Q: An arginine sits on a loop just beyond a hydrophobic stretch of helix in the target, the flagellar protein FlgN from Bacillales. What suits that surface, starting from this 90-residue minibinder?

Target: MSLTTLIELLERLDENHLQMLDLAAAKKQAIMDNNIESLVDILSRESKLTKISAQLEEQREQSVFAFLQGVGIRSQLNLNLTELSRLVFDPEDKARLLHIQGQLADTLARLKKANELNQRLIEQSLAFIDYSLDLLVGRPNQEITYQPPSGRASSPSRPGLFDAKG

Starting binder: DDDDAAEAIKDYQEAQEIYALELIGLLSLRRRLRSKSDDDDDDEEEEEEEEKYLRLRLSIRRIALSGLKNGDSVKSIAREIKSVIRRAAA

In silico complex, binder last:
Amino acid sequence: MSLTTLIELLERLDENHLQMLDLAAAKKQAIMDNNIESLVDILSRESKLTKISAQLEEQREQSVFAFLQGVGIRSQLNLNLTELSRLVFDPEDKARLLHIQGQLADTLARLKKANELNQRLIEQSLAFIDYSLDLLVGRPNQEITYQPPSGRASSPSRPGLFDAKG
Amino acid sequence: DDDDAAEAIKDYQEAQEIYALELIGLLSLRRRLRSKSDDDDDDEEEEEEEEKYLRLRLSIRRIALSGLKNGDSVKSIAREIKSVIRRAAA
């Protein structure tokens, strides 16, 4: 397998992660809107993209191994992209590899931030819906603070407001 | 390292799926309960509904965890959650 094959796989990985980033933005809005149908659709599409990423990562690993064999290296070492670039002597190929490495790192950093935000929103929504459901079921006032969401004013050491029944 | 970041994102998304499916389930349950809120309000019946509600919350979490471990699709898991809620409300 050629270095061109590896670079193309990295480009496809970045494209896939950019789609995940778009879905993360849509997920944020769906969480805020309590939109059940949108959440199901977004999670389904995320799951498919995650499977594609896993397949592309496996192909990338095989492509790296094939490249290393082609240059006479039979190492089982997991080289990162920076280390791999030091084995690339064609300046154009090296520049392409370093460029896609930078793009992929930026995309992954943005995706990490978006996922962290969505996690906080989901946890906040779970806390609020637990409170809302407790009111509908008729057990509203065990250990109630004066603020509805548990993460805003109540002590983290008070676990019972959202799991009064366990 | 780019490899560490990619692995962390994968692990993070898998964990978030559990929370998101639970949210879907609880939102679905609240939607169901709001459509029935003006029927009957007996104290003994309320206690039975409370215990039933707790079991249903646990079932939603278990369905999400089991489905993800089995590799079931998100839509299939969400459908099972909705079905359990419907049967419990019948």
């Amino acid at each position: 397998m050629s270095l061109t094959t590896l670079i193309e796989l990295l480009e496809r990985l970045d494209e896939n992660h950019l789609q995940m980033l778009d879905l993360a933005a849509a997920k944020k809005q769906a969480i805020m809107d309590n939109n059940i149908e949108s959440l199901v659709d977004i999670l389904s599409r995320e799951s498919k993209l995650t499977k594609i990423s896993a397949q592309l990562e496996e192909q990338r690993e095989q492509s790296v191994f094939a490249f290393l064999q082609g240059v006479g290296i039979r190492s089982q070492l997991n080289l990162n992209l920076t280390e791999l670039s030091r084995l690339v002597f064609d300046p154009e190929d090296k520049a392409r590899l370093l460029h896609i490495q930078g793009q992929l790192a930026d995309t992954l950093a943005r995706l990490k931030k978006a996922n962290e935000l969505n996690q906080r929103l989901i946890e906040q929504s779970l806390a609020f819906i637990d409170y809302s459901l407790d009111l509908l079921v008729g057990r509203p006032n065990q250990e109630i603070t004066y603020q509805p969401p548990s993460g805003r004013a109540s002590s983290p050491s008070r676990p019972g407001l959202f799991d009064a029944k366990g | 390292d780019d490899d560490d970041a990619a692995e962390a994102i994968k692990d993070y998304q898998e964990a978030q799926e559990i929370y998101a499916l639970e949210l879907i389930g609880l939102l679905s349950l609240r939607r169901r309960l709001r459509s029935k809120s003006d029927d009957d309000d007996d104290d003994e019946e309320e206690e039975e509904e409370e215990e039933k509600y707790l079991r249903l919350r646990l079932s939603i979490r278990r369905i999400a965890l089991s489905g993800l471990k089995n590799g079931d699709s998100v839509k299939s898991i969400a459908r099972e959650i909705k079905s359990v809620i419907r049967r419990a409300a019948a």

A: Mutations to the binder offer clues, each round being compared with the template, the best design so far. All structures and binding effects here are computed, not measured.

Q: Binder E50 forms a salt bridge with target R139 and touches V137, A5 grazes target L108, and L58 has no steady contact. Do A5E, E50R and L58I improve binding?

A: No, predicted binding stays about the same. R50 trades the bridge for a hydrogen bond to the backbone of target G138, and E5 rests on L108. The bridge may be replaceable.

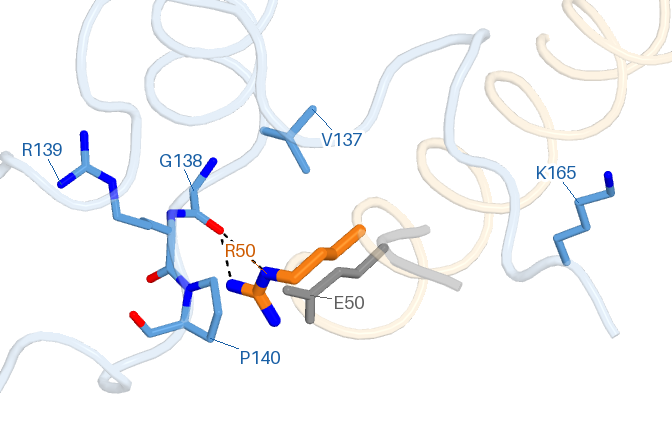
E50R near target V137, G138 and R139, with the old side chain gray, the new one orange and target residues blue. Only one of the repeated predictions is pictured each time, with dashes for its possible hydrogen bonds; some don't hold up in repeat predictions, and the text doesn't count them.

Q: K75, in the binder's third helix, lies against target S44. K75E: good idea or bad?

A: Neither, as modelled binding holds steady. E75 hydrogen-bonds to S44, a neutral partner that probably accepts either charge.

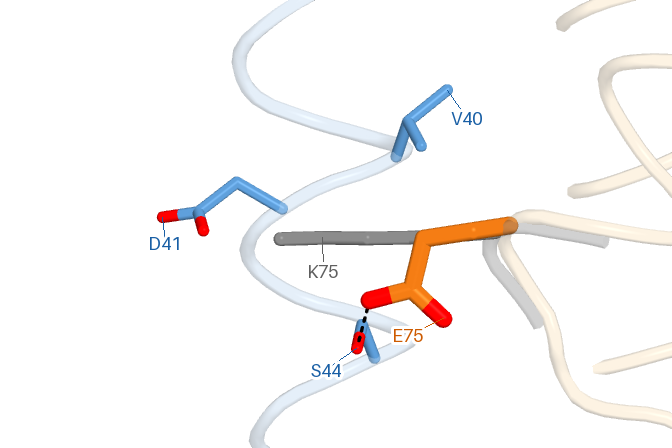
K75E beside target V40, D41 and S44.

Q: In the binder's first helix, I9 contacts target L108, L111 and K112, Q13 hydrogen-bonds to target T50, and L29 touches target L133. Are I9F, Q13I and L29M likely to strengthen binding?

A: No, they probably weaken it. F9 keeps L111 but exchanges its other partners for target M20. I13 loses the hydrogen bond and meets target E46, while M29 keeps L133. A poorly fitting ring or the lost bond could be responsible, but neither is tested alone.

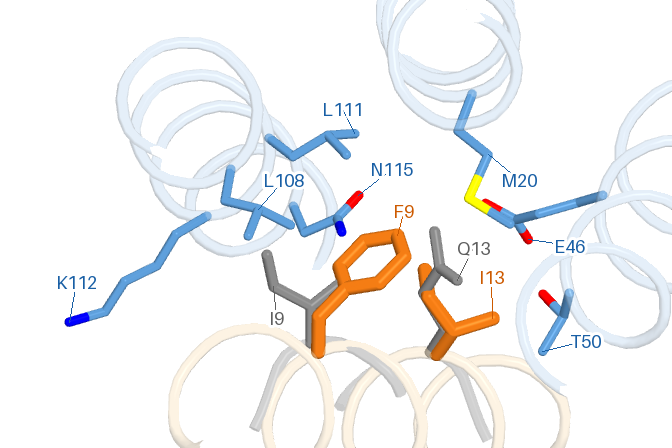
I9F and Q13I among target M20, E46, T50, L108 and L111.

Q: Binder R30 lies along target I129, L133 and L136 and hydrogen-bonds to S132. Is R30I likely to be harmful?

A: Yes, likely harmful. I30 keeps I129 and L133 but loses L136 and S132, and binder L26 and L29 come off L133. Arginine seems to supply both a long nonpolar stem and a polar tip, which isoleucine cannot match.

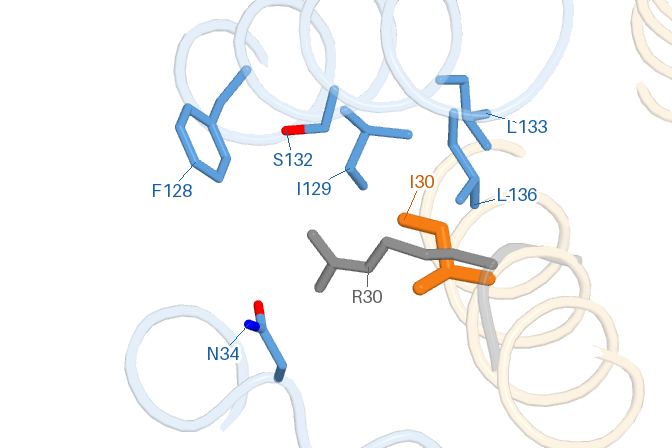
R30I facing target I129, S132, L133 and L136.

Q: Binder A6 skims target E57 and L108, Y12 engages target N115, E116 and Q119, and L26 sits on target I129 and L133. Is binding better or worse after A6V, Y12H and L26E?

A: Neither, it should be similar. V6 packs against target H17 and L108, H12 keeps only N115, and E26 touches target L126 and L133, near the like charge of D130. Gains and losses may cancel.

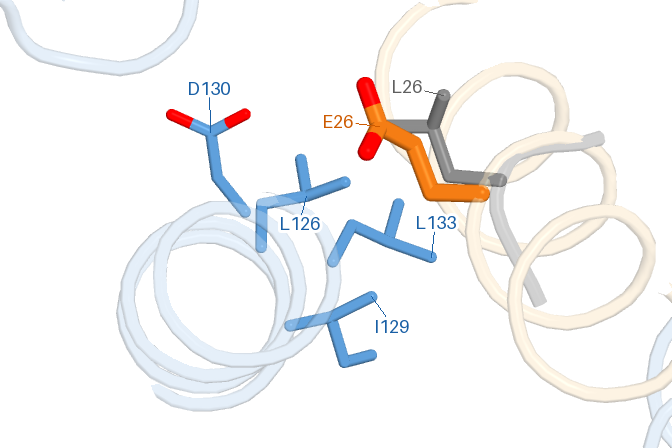
L26E near target L126, I129, D130 and L133.

Q: I81, in the binder's third helix, has no steady target contact. Does I81F improve binding?

A: Yes, predicted binding goes up, and I81F enters the template. F81 makes no steady contact either, but binder L33, L54 and R57 gain contacts with target L136, R139 and L133, respectively. The larger ring may adjust how the binder's helices pack, an indirect effect that remains an inference.

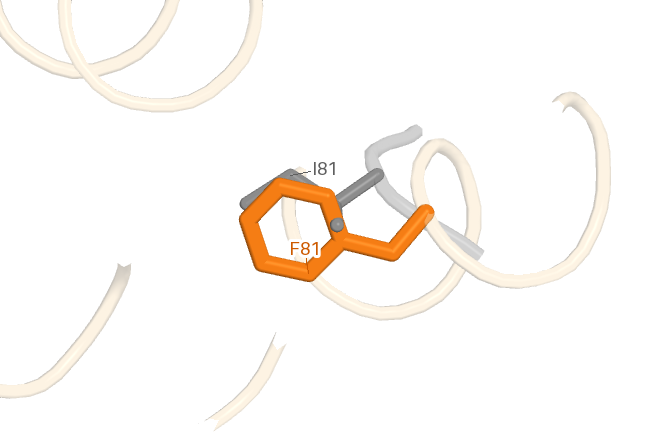
I81F, with no target residue close enough to draw.

Q: Binder A6 only brushes target E57 and L108. Is A6K a good idea?

A: It makes little predicted difference. K6 forms a salt bridge with E57 but approaches the positive target R60, and binder D3 loses its bridge to R60. One ion pair apparently replaces another.

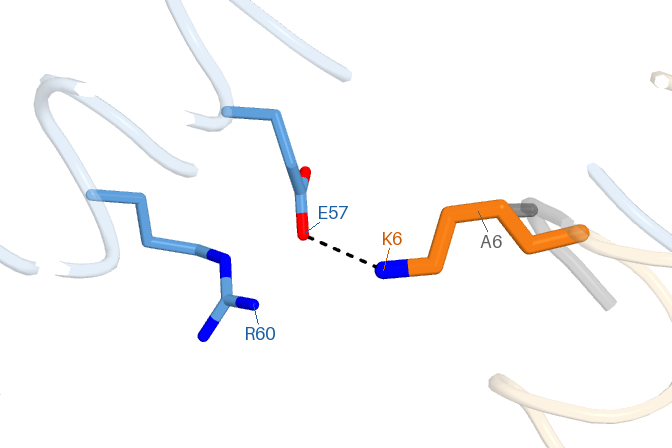
A6K beside target E57 and R60.

Q: Binder D3 pairs with target R60 but sits near the negative E57. Y12 lies on target N115, E116 and Q119, and E80 has no steady contact. Are D3Y, Y12F and E80R likely to strengthen binding?

A: Yes, likely, and all three join the template. Y3 hydrogen-bonds to R60 and packs against it and target N80, while binder D2 takes over the salt bridge. F12 keeps those same neighbors, and R80 stays clear of the target. Relieving repulsion while adding an aromatic surface plausibly helps, though no single mutation can be credited.

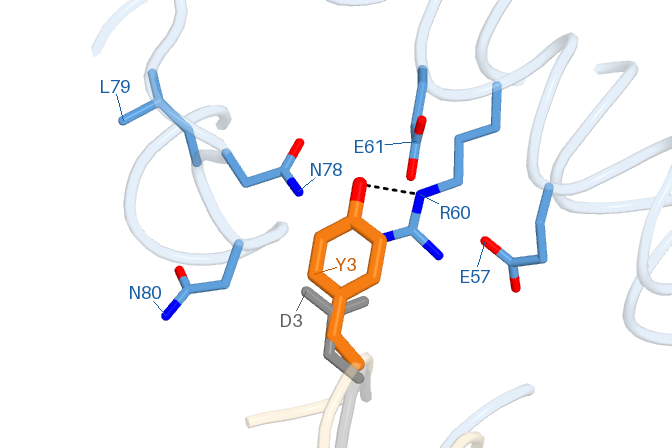
D3Y near target E57, R60 and N80.

Q: Binder A20 rests on target L43, while D1 and S28 graze target N80 and I36, respectively. Are D1M, A20K and S28A likely to be harmful?

A: Yes, predicted binding falls sharply. K20 contacts target L43 and I122 and pairs with E46, but approaches the positive K27. M1 touches target L81, A28 still grazes I36, and binder D2 and Y3 lose their polar bonds to target R60. Crowding a long, charged side chain into alanine's space is a plausible cause, although it is not isolated.

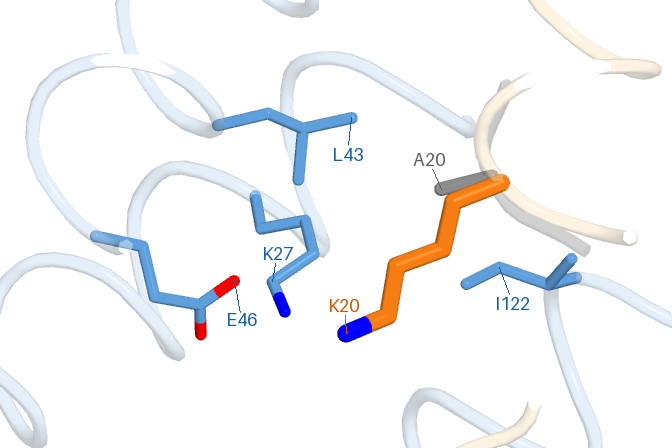
A20K among target K27, L43, E46 and I122.

Q: Binder D1 skims target N80, E50 pairs with target R139, and S59 has no steady contact. Better or worse after D1N, E50R and S59E?

A: Neither, by prediction. N1 and E59 add no contacts, and R50 now pairs with target D134. With both charges nearby on the target, this position can apparently carry either.

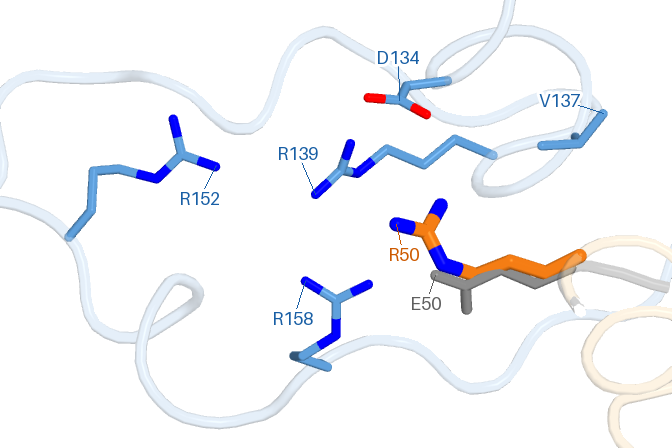
E50R near target D134, V137 and R139.

Q: Binder S28 makes only glancing contact with target I36. Does S28Y improve binding?

A: No, computed binding stays about level. Y28 does settle against I36, but perhaps too peripherally to matter.

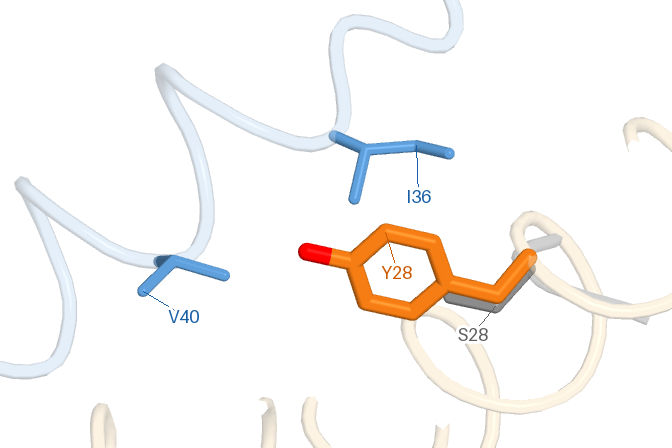
S28Y beside target I36 and V40.

Q: S59, in the binder's second helix, has no steady target partner. Is S59E on its own good or bad?

A: Neither, as predicted affinity holds. E59 finds no partner either, so its charge probably faces solvent.

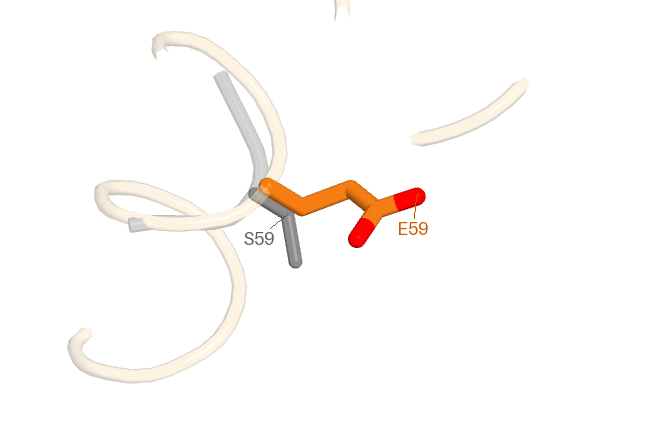
S59E, with no target residue within drawing range.

Q: Binder R57 forms salt bridges with target D130 and D134, while R55 and L58 make no steady contact. Are R55E, R57K and L58E likely to strengthen binding?

A: No, they are probably neutral. E55 and E58 stay off the target. K57 keeps only D130, but binder Y53 gains a hydrogen bond to D134, which may compensate.

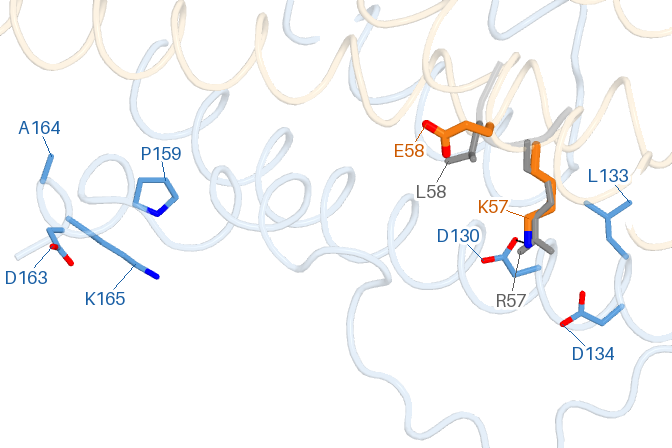
R57K and L58E, with target D130, L133 and D134.

Q: In the current template, binder K75 just brushes target V40 and S44. Is K75E likely to be harmful here?

A: No, likely neutral. E75 again hydrogen-bonds to S44, suggesting that this bond adds little over its alternatives in water.

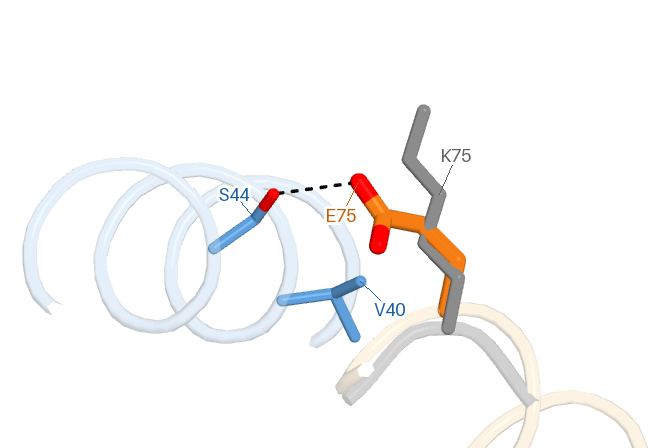
K75E next to target V40 and S44.

Q: L27, in the binder's first helix, nestles against target N34, I36 and I129. Better or worse after L27R?

A: Far worse, according to the prediction. R27 keeps I36 and pairs with target E37, but leaves N34 and I129, and the binder shifts position. Leucine probably fills a largely nonpolar pocket that suits a charge poorly, and the new salt bridge does not make up for it.

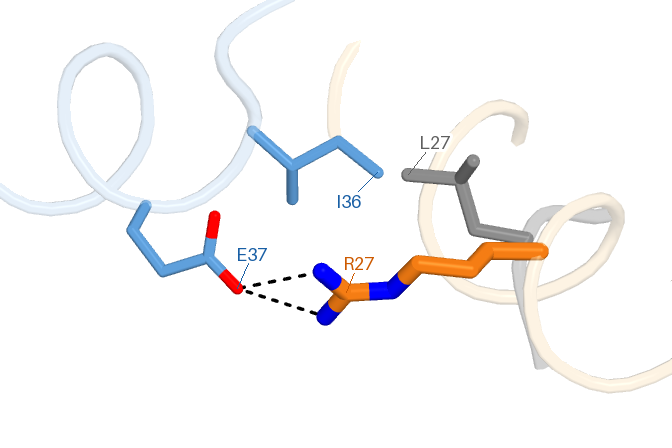
L27R near target I36 and E37, with the old binder laid onto the new pose.

Q: K52, in the binder's second helix, has no steady target contact. Does K52N improve binding?

A: No, expected binding barely changes. N52 also stays off the interface, presumably exchanging one exposed polar group for another.

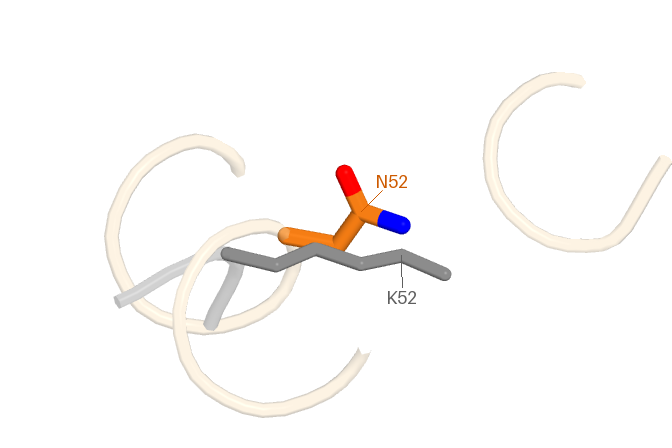
K52N, with no target residue near enough to show.

Q: Which design comes out best?

A: The one carrying D3Y, Y12F, E80R and I81F. It is predicted to bind better than the start, with a confidently modelled interface.

Final binder: DDYDAAEAIKDFQEAQEIYALELIGLLSLRRRLRSKSDDDDDDEEEEEEEEKYLRLRLSIRRIALSGLKNGDSVKSIARRFKSVIRRAAA

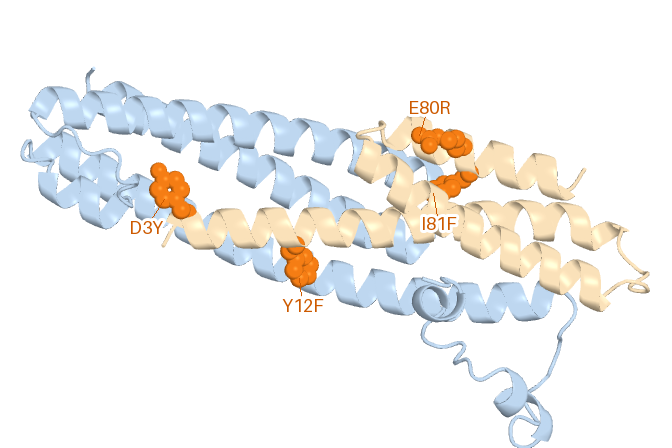
The final complex, with the target pale blue, the binder pale orange and side chains that differ from the start as orange spheres.

Q: What does this target want from a binder?

A: The predictions favor a long helix with a mostly nonpolar face. Binder L27 and R30 have the clearest support: leucine against target I36 and I129, and a long, polar-tipped side chain reaching target S132 and L136. Binder I9, A20, L23 and I24 extend that face, and Q16 hydrogen-bonds to target K27, N115 and Q119.

The favored design also has an acid and a tyrosine at binder positions 2 and 3 beside target R60, phenylalanines at 12 and 81, and a positive charge at 57 facing target D130. Binder positions 50 and 75 tolerate either charge.

The models argue against arginine at binder position 27, isoleucine at 30 and, less certainly, lysine at 20 or the combination of I9F, Q13I and L29M. An extra salt bridge alone is no assurance of better predicted binding.